Mutating a nanobody against a helix-turn-helix transcriptional regulator

The target was a helix-turn-helix transcriptional regulator from Microbacteriaceae, possibly just one domain of it, and the starting design was a 113-residue nanobody. All structures and changes in binding described here were predicted by computation, and none was checked by measurement. Numbering runs sequentially along each chain and follows no antibody scheme.

Target sequence: MMNQTSTKGHMMDDLLTIDEVCATFGFNRQRLAKMRWLGGDATPPFLKLSRTDIRYARADVLAWLDSRRMTSTVAAA

Starting design: QVQLQESGGGLVQAGGSLRLSCAASGNTFSINTMGWYRQAPGKEREFVAAIIRSGSTYYADSVKGRFTISRDNAKNTVYLQMNSLKPEDTAVYYCASGGPKYWGQGTQVTVSS

Predicted structure:
């Protein structure tokens, strides 16, 4: 059991920087930037607080990852 | 698909208050983080406020202490309480969900001196 767990969301429920998202979820920084450029369902939701300040809510990234698993294991209509 | 419907804009005197509302429908995933942006004539759309699922809130420096974002999760509705309004707050205000993936049509806020 990976060090959970059921409490992970409460520990990091604020906005994450790009580097924190990469470190936490294993994203490549350049790939994440491409995902944002593509937009839509290609990217976890993000907030552009300024031209140079992009943040992700931890819960939004987790939900987006869950939606990708649902899509890849259950055919979307 | 997420639909966003803003309301509550209008004309108000400087020092006054307005409350904007944004009703969100559709995919609940895309309402986990909600935000407000604004665009004044000749300027880029800029961040105003955001509220994440946990209830934590974030504000642009120019509106801190004057604006309050809140949400009613049962109604899938986000509010922006704007107090101590200034002429420089004049803009079209947009509700946004899922980062800026989904946008409303915008509501005009005009603050007269």
């Amino acid at each position: 059991m990976m060090n959970q767990t059921s409490t992970k969301g409460h520990m990091m429920d604020d906005l994450l920087t790009i580097d924190e998202v990469c470190a936490t979820f294993g994203f490549n920084r350049q790939r994440l930037a491409k995902m944002r450029w593509l937009g839509g369902d290609a990217t976890p939701p993000f907030l552009k607080l300024s031209r140079t300040d992009i943040r992700y809510a931890r819960a939004d990234v987790l939900a987006w990852l869950d939606s990708r698993r649902m899509t890849s294991t259950v055919a979307a209509a | 698909q997420v639909q966003l419907q803003e309301s509550g804009g209008g004309l108000v005197q400087a020092g006054g208050s307005l409350r904007l509302s944004c009703a969100a429908s559709g995919n609940t995933f895309s309402i986990n983080t909600m935000g407000w942006y604004r665009q004044a004539p000749g300027k880029e759309r800029e961040f105003v406020a955001a509220i994440i699922r946990s209830g934590s809130t974030y504000y642009a420096d120019s509106v801190k202490g004057r604006f309050t974002i809140s949400r009613d999760n049962a109604k899938n509705t986000v509010y922006l309480q704007m107090n101590s309004l200034k002429p420089e707050d004049t803009a079209v205000y947009y509700c946004a969900s899922g980062g800026p993936k989904y946008w409303g049509q915008g509501t005009q806020v005009t603050v007269s001196s």

In CDR1, Phe29 rested on target Ala63, while Thr33 touched target Leu47 and hydrogen-bonded to Asp60. Framework Phe47 covered target Leu49. In CDR2, Ala50 met target Leu47, Ile52 lay against target Asp14 and Ala57, Ser56 hydrogen-bonded to that same aspartate, and Tyr58 leaned on target Leu15 and bonded to its backbone. In CDR3, Gly99 paired backbones with target Phe46, and Lys101 sat on target Gly40 with a salt bridge to Asp41. Each design was made from, and compared with, the best one so far, called the parent sequence.

With tryptophan in place of Ala50 and arginine in place of Pro100, predicted affinity sank below that of the parent sequence. Ala50 had fitted against target Leu47, and Pro100 had grazed target Phe46. The variant could not be placed reliably. An indole may have been too large for the alanine's space, though the arginine could also have been responsible.

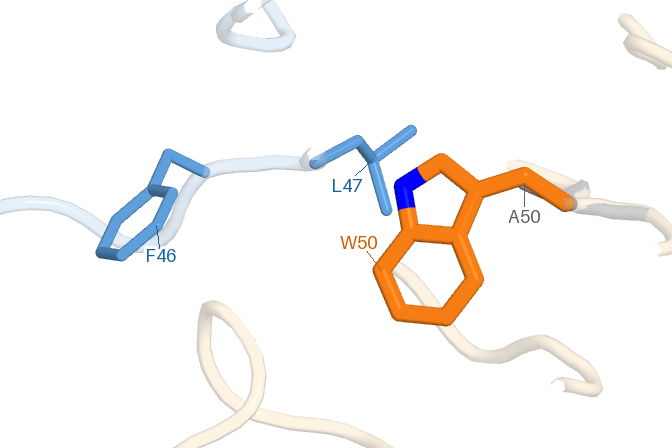
Tryptophan in place of Ala50, laid onto the earlier pose near target Phe46 and Leu47, with the old side chain gray, the new one orange and target residues blue. These views use one predicted model apiece and draw its polar contacts as dashes; the text follows the consensus of the predictions, so the two can differ.

Arginine in place of Ser54, versus the parent sequence, was predicted to be about equivalent. The serine had only brushed target Asp13, whereas the arginine lay on target Ala63 in a shifted pose. Binder Ile52, Tyr58 and Pro100 found new packing, but the hydrogen bonds from Thr33 to target Asp60 and Gly99 to target Phe46 disappeared. Gains and losses seemed to cancel, and the mutation was not kept.

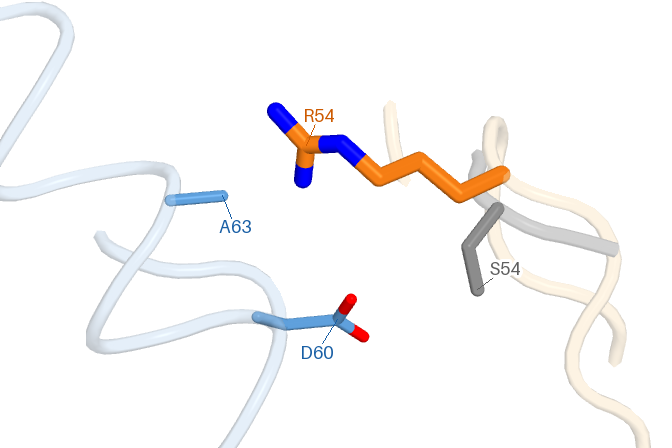
Arginine in place of Ser54 near target Asp60 and Ala63, with the old binder laid onto the new pose.

Lysine in place of Ser56, with arginine in place of Lys101, was flagged as probably tighter than the parent sequence. At position 56, the hydrogen bond to target Asp14 became a salt bridge, a natural match for this acidic loop. Arg101 lay along target Gly39 and Gly40 but lacked the lysine's bridge to Asp41, and binder Tyr102 also reached Gly40. Either mutation could have supplied the gain, and both were carried forward.

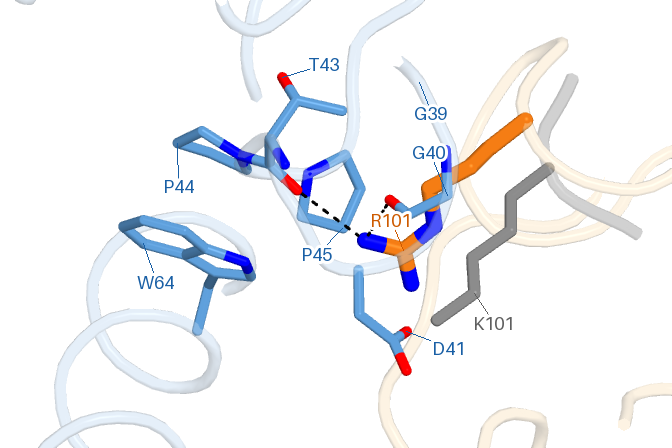
Arginine in place of Lys101, with target residues including Gly39, Gly40 and Asp41.

Against the parent sequence, aspartate in place of Tyr58 with serine in place of Gly98 likely lost heavily on binding. Tyr58 had covered target Leu15, while Gly98 had skimmed target Pro45 and Phe46. No dependable pose emerged. A carboxylate beside a leucine and near the target's own aspartates was a plausible cause, although the serine was not tested separately.

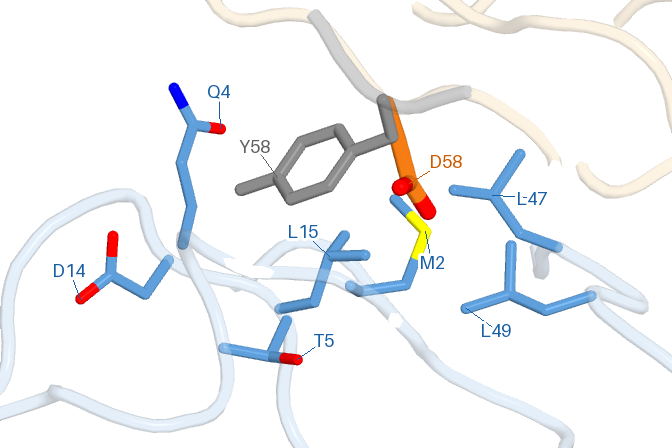
Aspartate in place of Tyr58, laid onto the earlier pose near target Asp14, Leu15, Leu47 and Leu49.

The design with arginine in place of Thr33 and alanine in place of Ser54 was classed as strongly affinity-reducing in the prediction. Thr33 had packed against target Leu47 and hydrogen-bonded to Asp60, and Ser54 had touched target Asp13. The new binding mode was uncertain. Despite its suitable charge, arginine may have been too long for a site that threonine already filled.

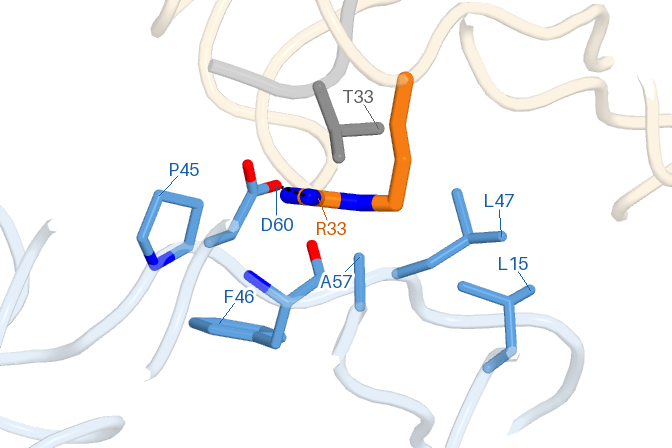
Arginine in place of Thr33, with target residues including Leu47, Ala57 and Asp60.

With leucine in place of Ile52 and proline in place of Tyr58, affinity probably fell below that of the parent sequence. Ile52 had contacted target Asp13 and Ala57, and Tyr58 target Leu15. The model gave no trustworthy arrangement. Proline lacks a backbone NH and may have distorted the strand leaving CDR2, so the result said little about leucine itself.

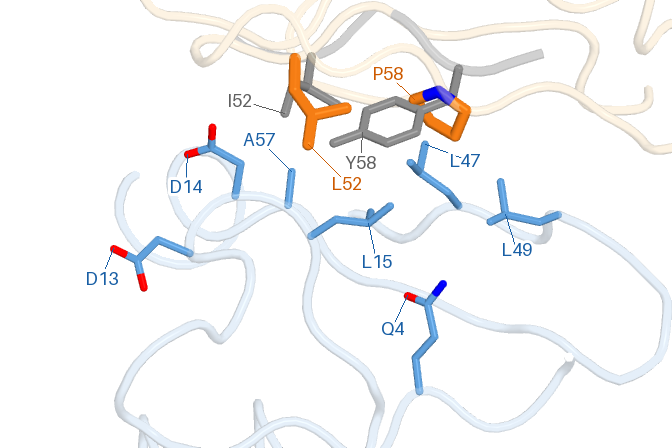
Leucine in place of Ile52 and proline in place of Tyr58, with target residues including Asp13, Leu15 and Ala57.

Phenylalanine in place of Arg53 plus histidine in place of Arg101, versus the parent sequence, was predicted to be weaker. Arg53 had rested on target Ala59, and Arg101 on target Gly39 and Gly40. The variant's position remained unresolved. Both mutations gave up positive charge facing a surface rich in aspartate, which may have mattered.

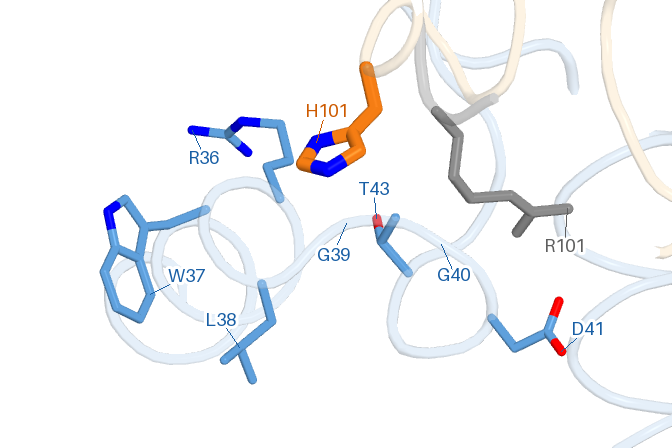
Histidine in place of Arg101, with target residues including Gly39, Gly40 and Asp41.

Tyrosine in place of Thr33, with asparagine in place of Pro100, was flagged as probably looser than the parent sequence. The mutations replaced the threonine's contacts with target Leu47 and Asp60 and the proline's with target Phe46 and Lys48, and no credible pose remained. Tyrosine, like arginine earlier, may have crowded position 33, or asparagine may have been too polar for position 100.

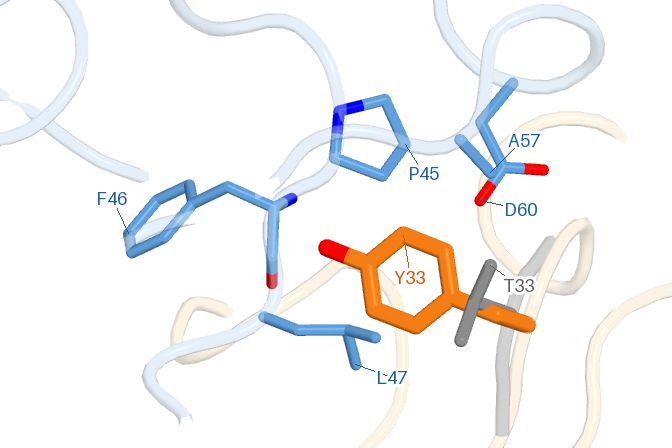
Tyrosine in place of Thr33, laid onto the earlier pose near target Phe46, Leu47 and Asp60.

Against the parent sequence, valine in place of Ser54 with leucine in place of Tyr59 likely lost by a wide margin. Ser54 had touched target Asp13, while Tyr59 had no lasting contact with the target. The complex could not be modelled with confidence, and the contacts did not explain the loss. Tyr59 may have been supporting the nanobody's own fold.

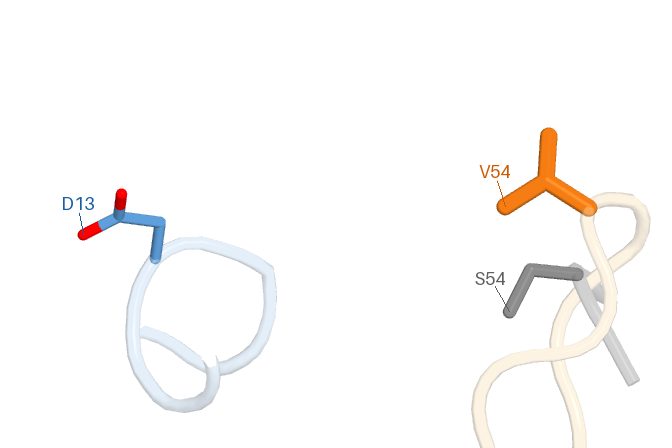
Valine in place of Ser54, beside target Asp13.

Methionine in place of Pro100 was classed by the computation as strongly affinity-enhancing. Proline had packed against target Phe46 and Lys48. Methionine kept those contacts, added target Leu47 and made a backbone-to-backbone hydrogen bond with Phe46. It probably helped by combining a free backbone NH with a flexible, nonpolar side chain; arginine and asparagine had also offered the NH, but were polar and came with other mutations. Binder Arg101 gained a salt bridge to target Asp41 and Ile52 reached target Asp14, while Tyr102 left target Gly40. This became the parent sequence.

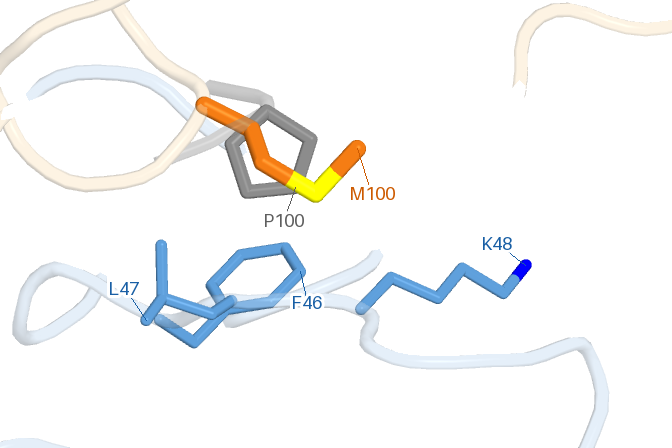
Methionine in place of Pro100, with target Phe46, Leu47 and Lys48.

With aspartate in place of Gly98 and glycine in place of Arg101, predicted affinity dropped far below that of the parent sequence. Gly98 had only grazed target Pro45, but Arg101 had lain on target Gly40 and bridged to Asp41. No reliable pose was found. Removing that cation while adding an acid nearby probably worked against the target's negative charge.

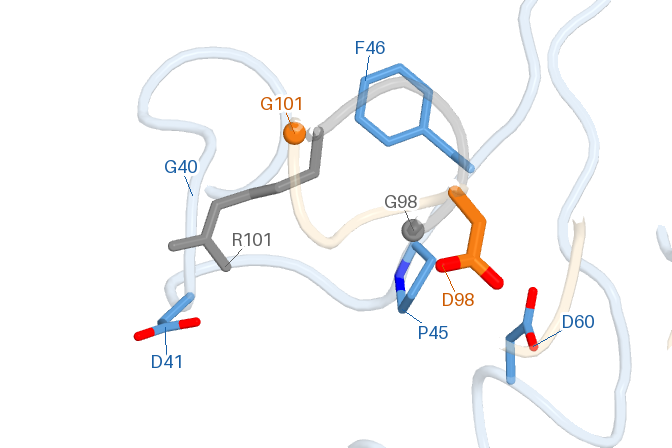
Glycine in place of Arg101 and aspartate in place of Gly98, laid onto the earlier pose near target Gly40, Asp41 and Pro45.

Leucine in place of Ile52 plus asparagine in place of Gly98, versus the parent sequence, was predicted to be stronger. The pose shifted. Leu52 kept target Asp13 and traded Asp14 and Ala57 for Leu15, a good nonpolar partner, while Asn98 settled onto target Pro45. Binder Phe29 and Arg53 left target Ala63 and Ala59, and Ser54 lost a backbone hydrogen bond to target Asp13. The new packing apparently outweighed these losses, and both mutations were kept.

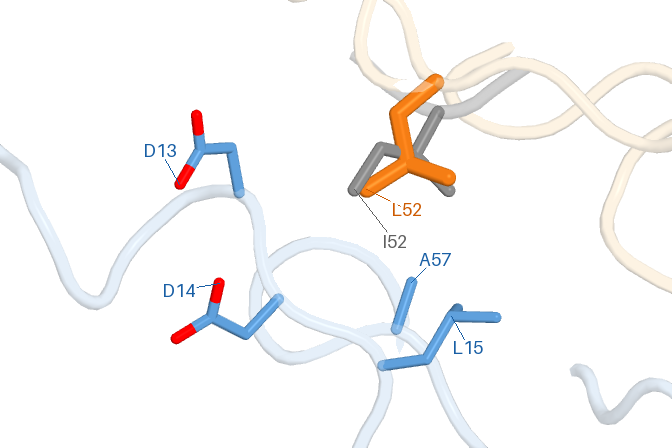
Leucine in place of Ile52, with target Asp13, Asp14, Leu15 and Ala57.

Isoleucine in place of Leu52, with threonine in place of Asn98, was flagged as probably much looser than the parent sequence. Ile52 still met target Asp13 and Leu15 and added Ala57, and Thr98 still touched target Pro45. Binder Lys56 exchanged its salt bridge with target Asp14 for a bond to the Asp13 backbone, Arg101 left target Gly40, and framework Glu44 gained a bridge to target Arg51. These modest changes did not account for so large a drop.

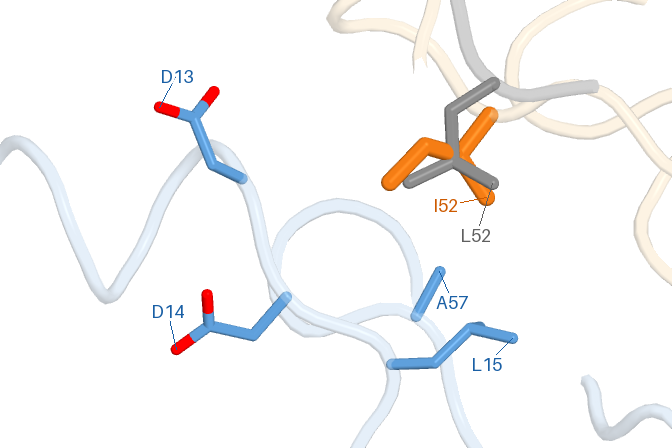
Isoleucine in place of Leu52, with target Asp13, Asp14, Leu15 and Ala57.

Against the parent sequence, valine in place of Ser54 with threonine in place of Tyr58 likely won on binding. Where serine had touched only target Asp13, valine also reached Met11 and Met12, whose side chains suit a nonpolar neighbor. Thr58 stayed on target Leu15 without the tyrosine's hydrogen bond. Binder Asn32 gained a bond to target Asp13, Glu44 a bridge to target Arg51, and Ala50 contact with target Leu47. Thr33 lost its hold on target Leu47 and Asp60, and Lys56 its bridge to target Asp14. Both mutations were carried forward. Valine's earlier poor showing may therefore have reflected the accompanying Leu59 or the older parent sequence.

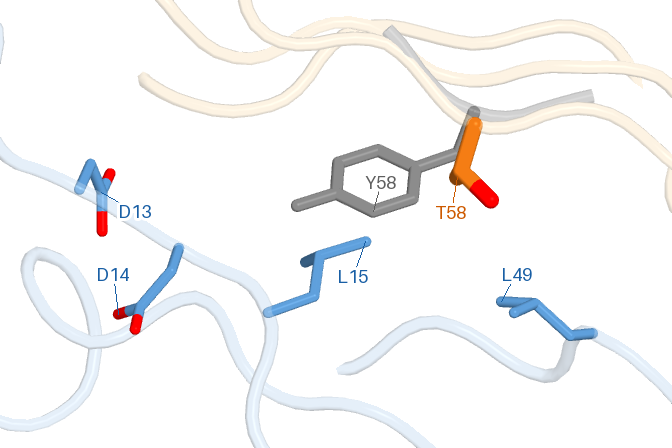
Threonine in place of Tyr58, with target Asp13, Asp14, Leu15 and Leu49.

The design with arginine in place of Asn32 and methionine in place of Thr58 was classed as sharply affinity-reducing in the model. Asn32 had hydrogen-bonded to target Asp13 and Asp60, and Thr58 had rested on target Leu15. The variant had no convincing placement. Arginine may have overshot aspartates that the short amide reached neatly, though methionine's share was unknown.

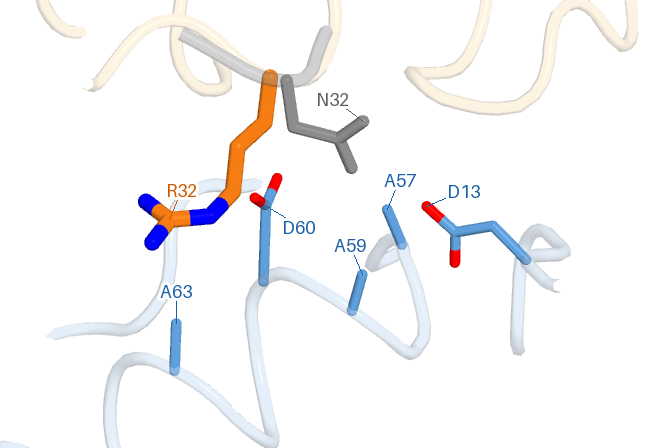
Arginine in place of Asn32, laid onto the earlier pose near target Asp13, Ala59 and Asp60.

With tyrosine in place of Leu52 and leucine in place of Gly99, affinity probably sank far below that of the parent sequence. Leu52 had nestled among target Asp13, Asp14, Leu15 and Ala57, and Gly99 had lightly touched target Pro45, Phe46 and Leu47. The pose became uncertain. Both mutations added bulk close to the target, and either could have clashed.

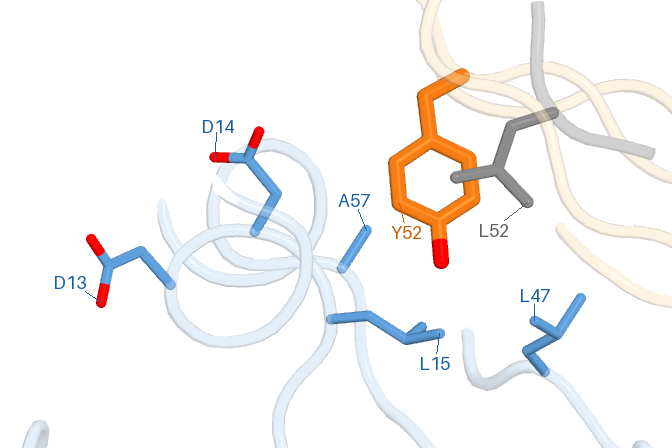
Tyrosine in place of Leu52, with target residues including Asp13, Leu15 and Ala57.

Isoleucine in place of Leu52 plus serine in place of Val54, versus the parent sequence, was predicted to be weaker. Ile52 only skimmed target Asp14, Leu15 and Ala57, and Ser54 had no steady contact where valine had covered target Met11, Met12 and Asp13. Binder Asn32 lost its bond to target Asp13, though Lys56 gained contact with target Asp14. Thinner packing across CDR2 was the likely cause, and the parent sequence stood.

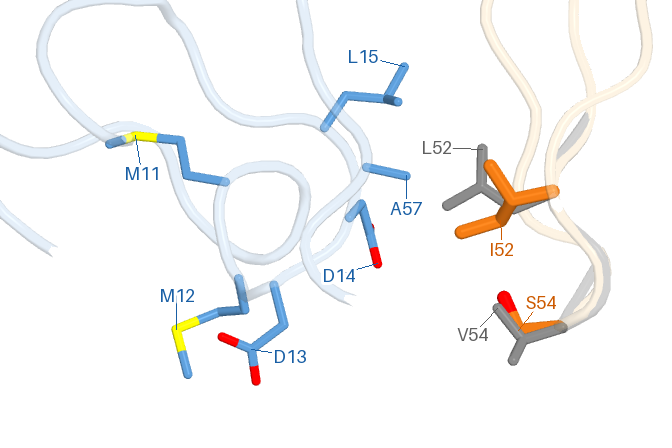
Isoleucine in place of Leu52 and serine in place of Val54, with target residues including Met11, Met12, Asp13 and Leu15.

The best design overall carried Leu52, Val54, Lys56, Thr58, Asn98, Met100 and Arg101. It was predicted to bind far better than the starting design, with a confidently modelled interface.

Final design: QVQLQESGGGLVQAGGSLRLSCAASGNTFSINTMGWYRQAPGKEREFVAAILRVGKTTYADSVKGRFTISRDNAKNTVYLQMNSLKPEDTAVYYCASNGMRYWGQGTQVTVSS

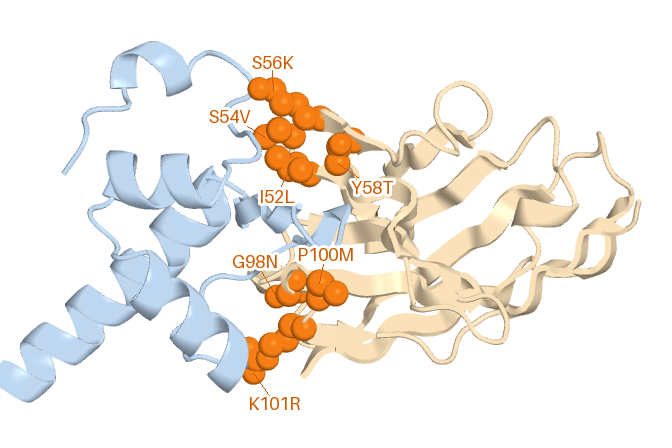
The whole final complex, with the target pale blue, the binder pale orange and side chains that differ from the start as orange spheres.

The predictions favored a binder that gripped both the target's Phe46 to Leu49 strand and its Met11 to Leu15 loop. On the strand, the clearest preference, and the only gain traced to a single mutation, was methionine at binder position 100, offering nonpolar packing and a backbone bond to target Phe46. Binder Ala50 and Phe47 covered target Leu47 and Leu49, and framework Tyr37 bonded to the backbone of target Lys48. On the loop, the predictions favored moderately sized side chains: leucine at binder position 52, valine at 54 against the target's methionines, and threonine at 58 against target Leu15.

Around this core, the favored polar residues were binder Asn32 between target Asp13 and Asp60, Lys56 by the target Asp13 backbone, Arg101 at target Asp41, and Glu44 at target Arg51. The predictions argued against bulky replacements at binder positions 32, 33, 50, 52 and 99, aspartate at 58 or 98, proline or methionine at 58, replacing Tyr59, and losing the positive charge at 101. Each of these cautions came from paired mutations, so none was established on its own.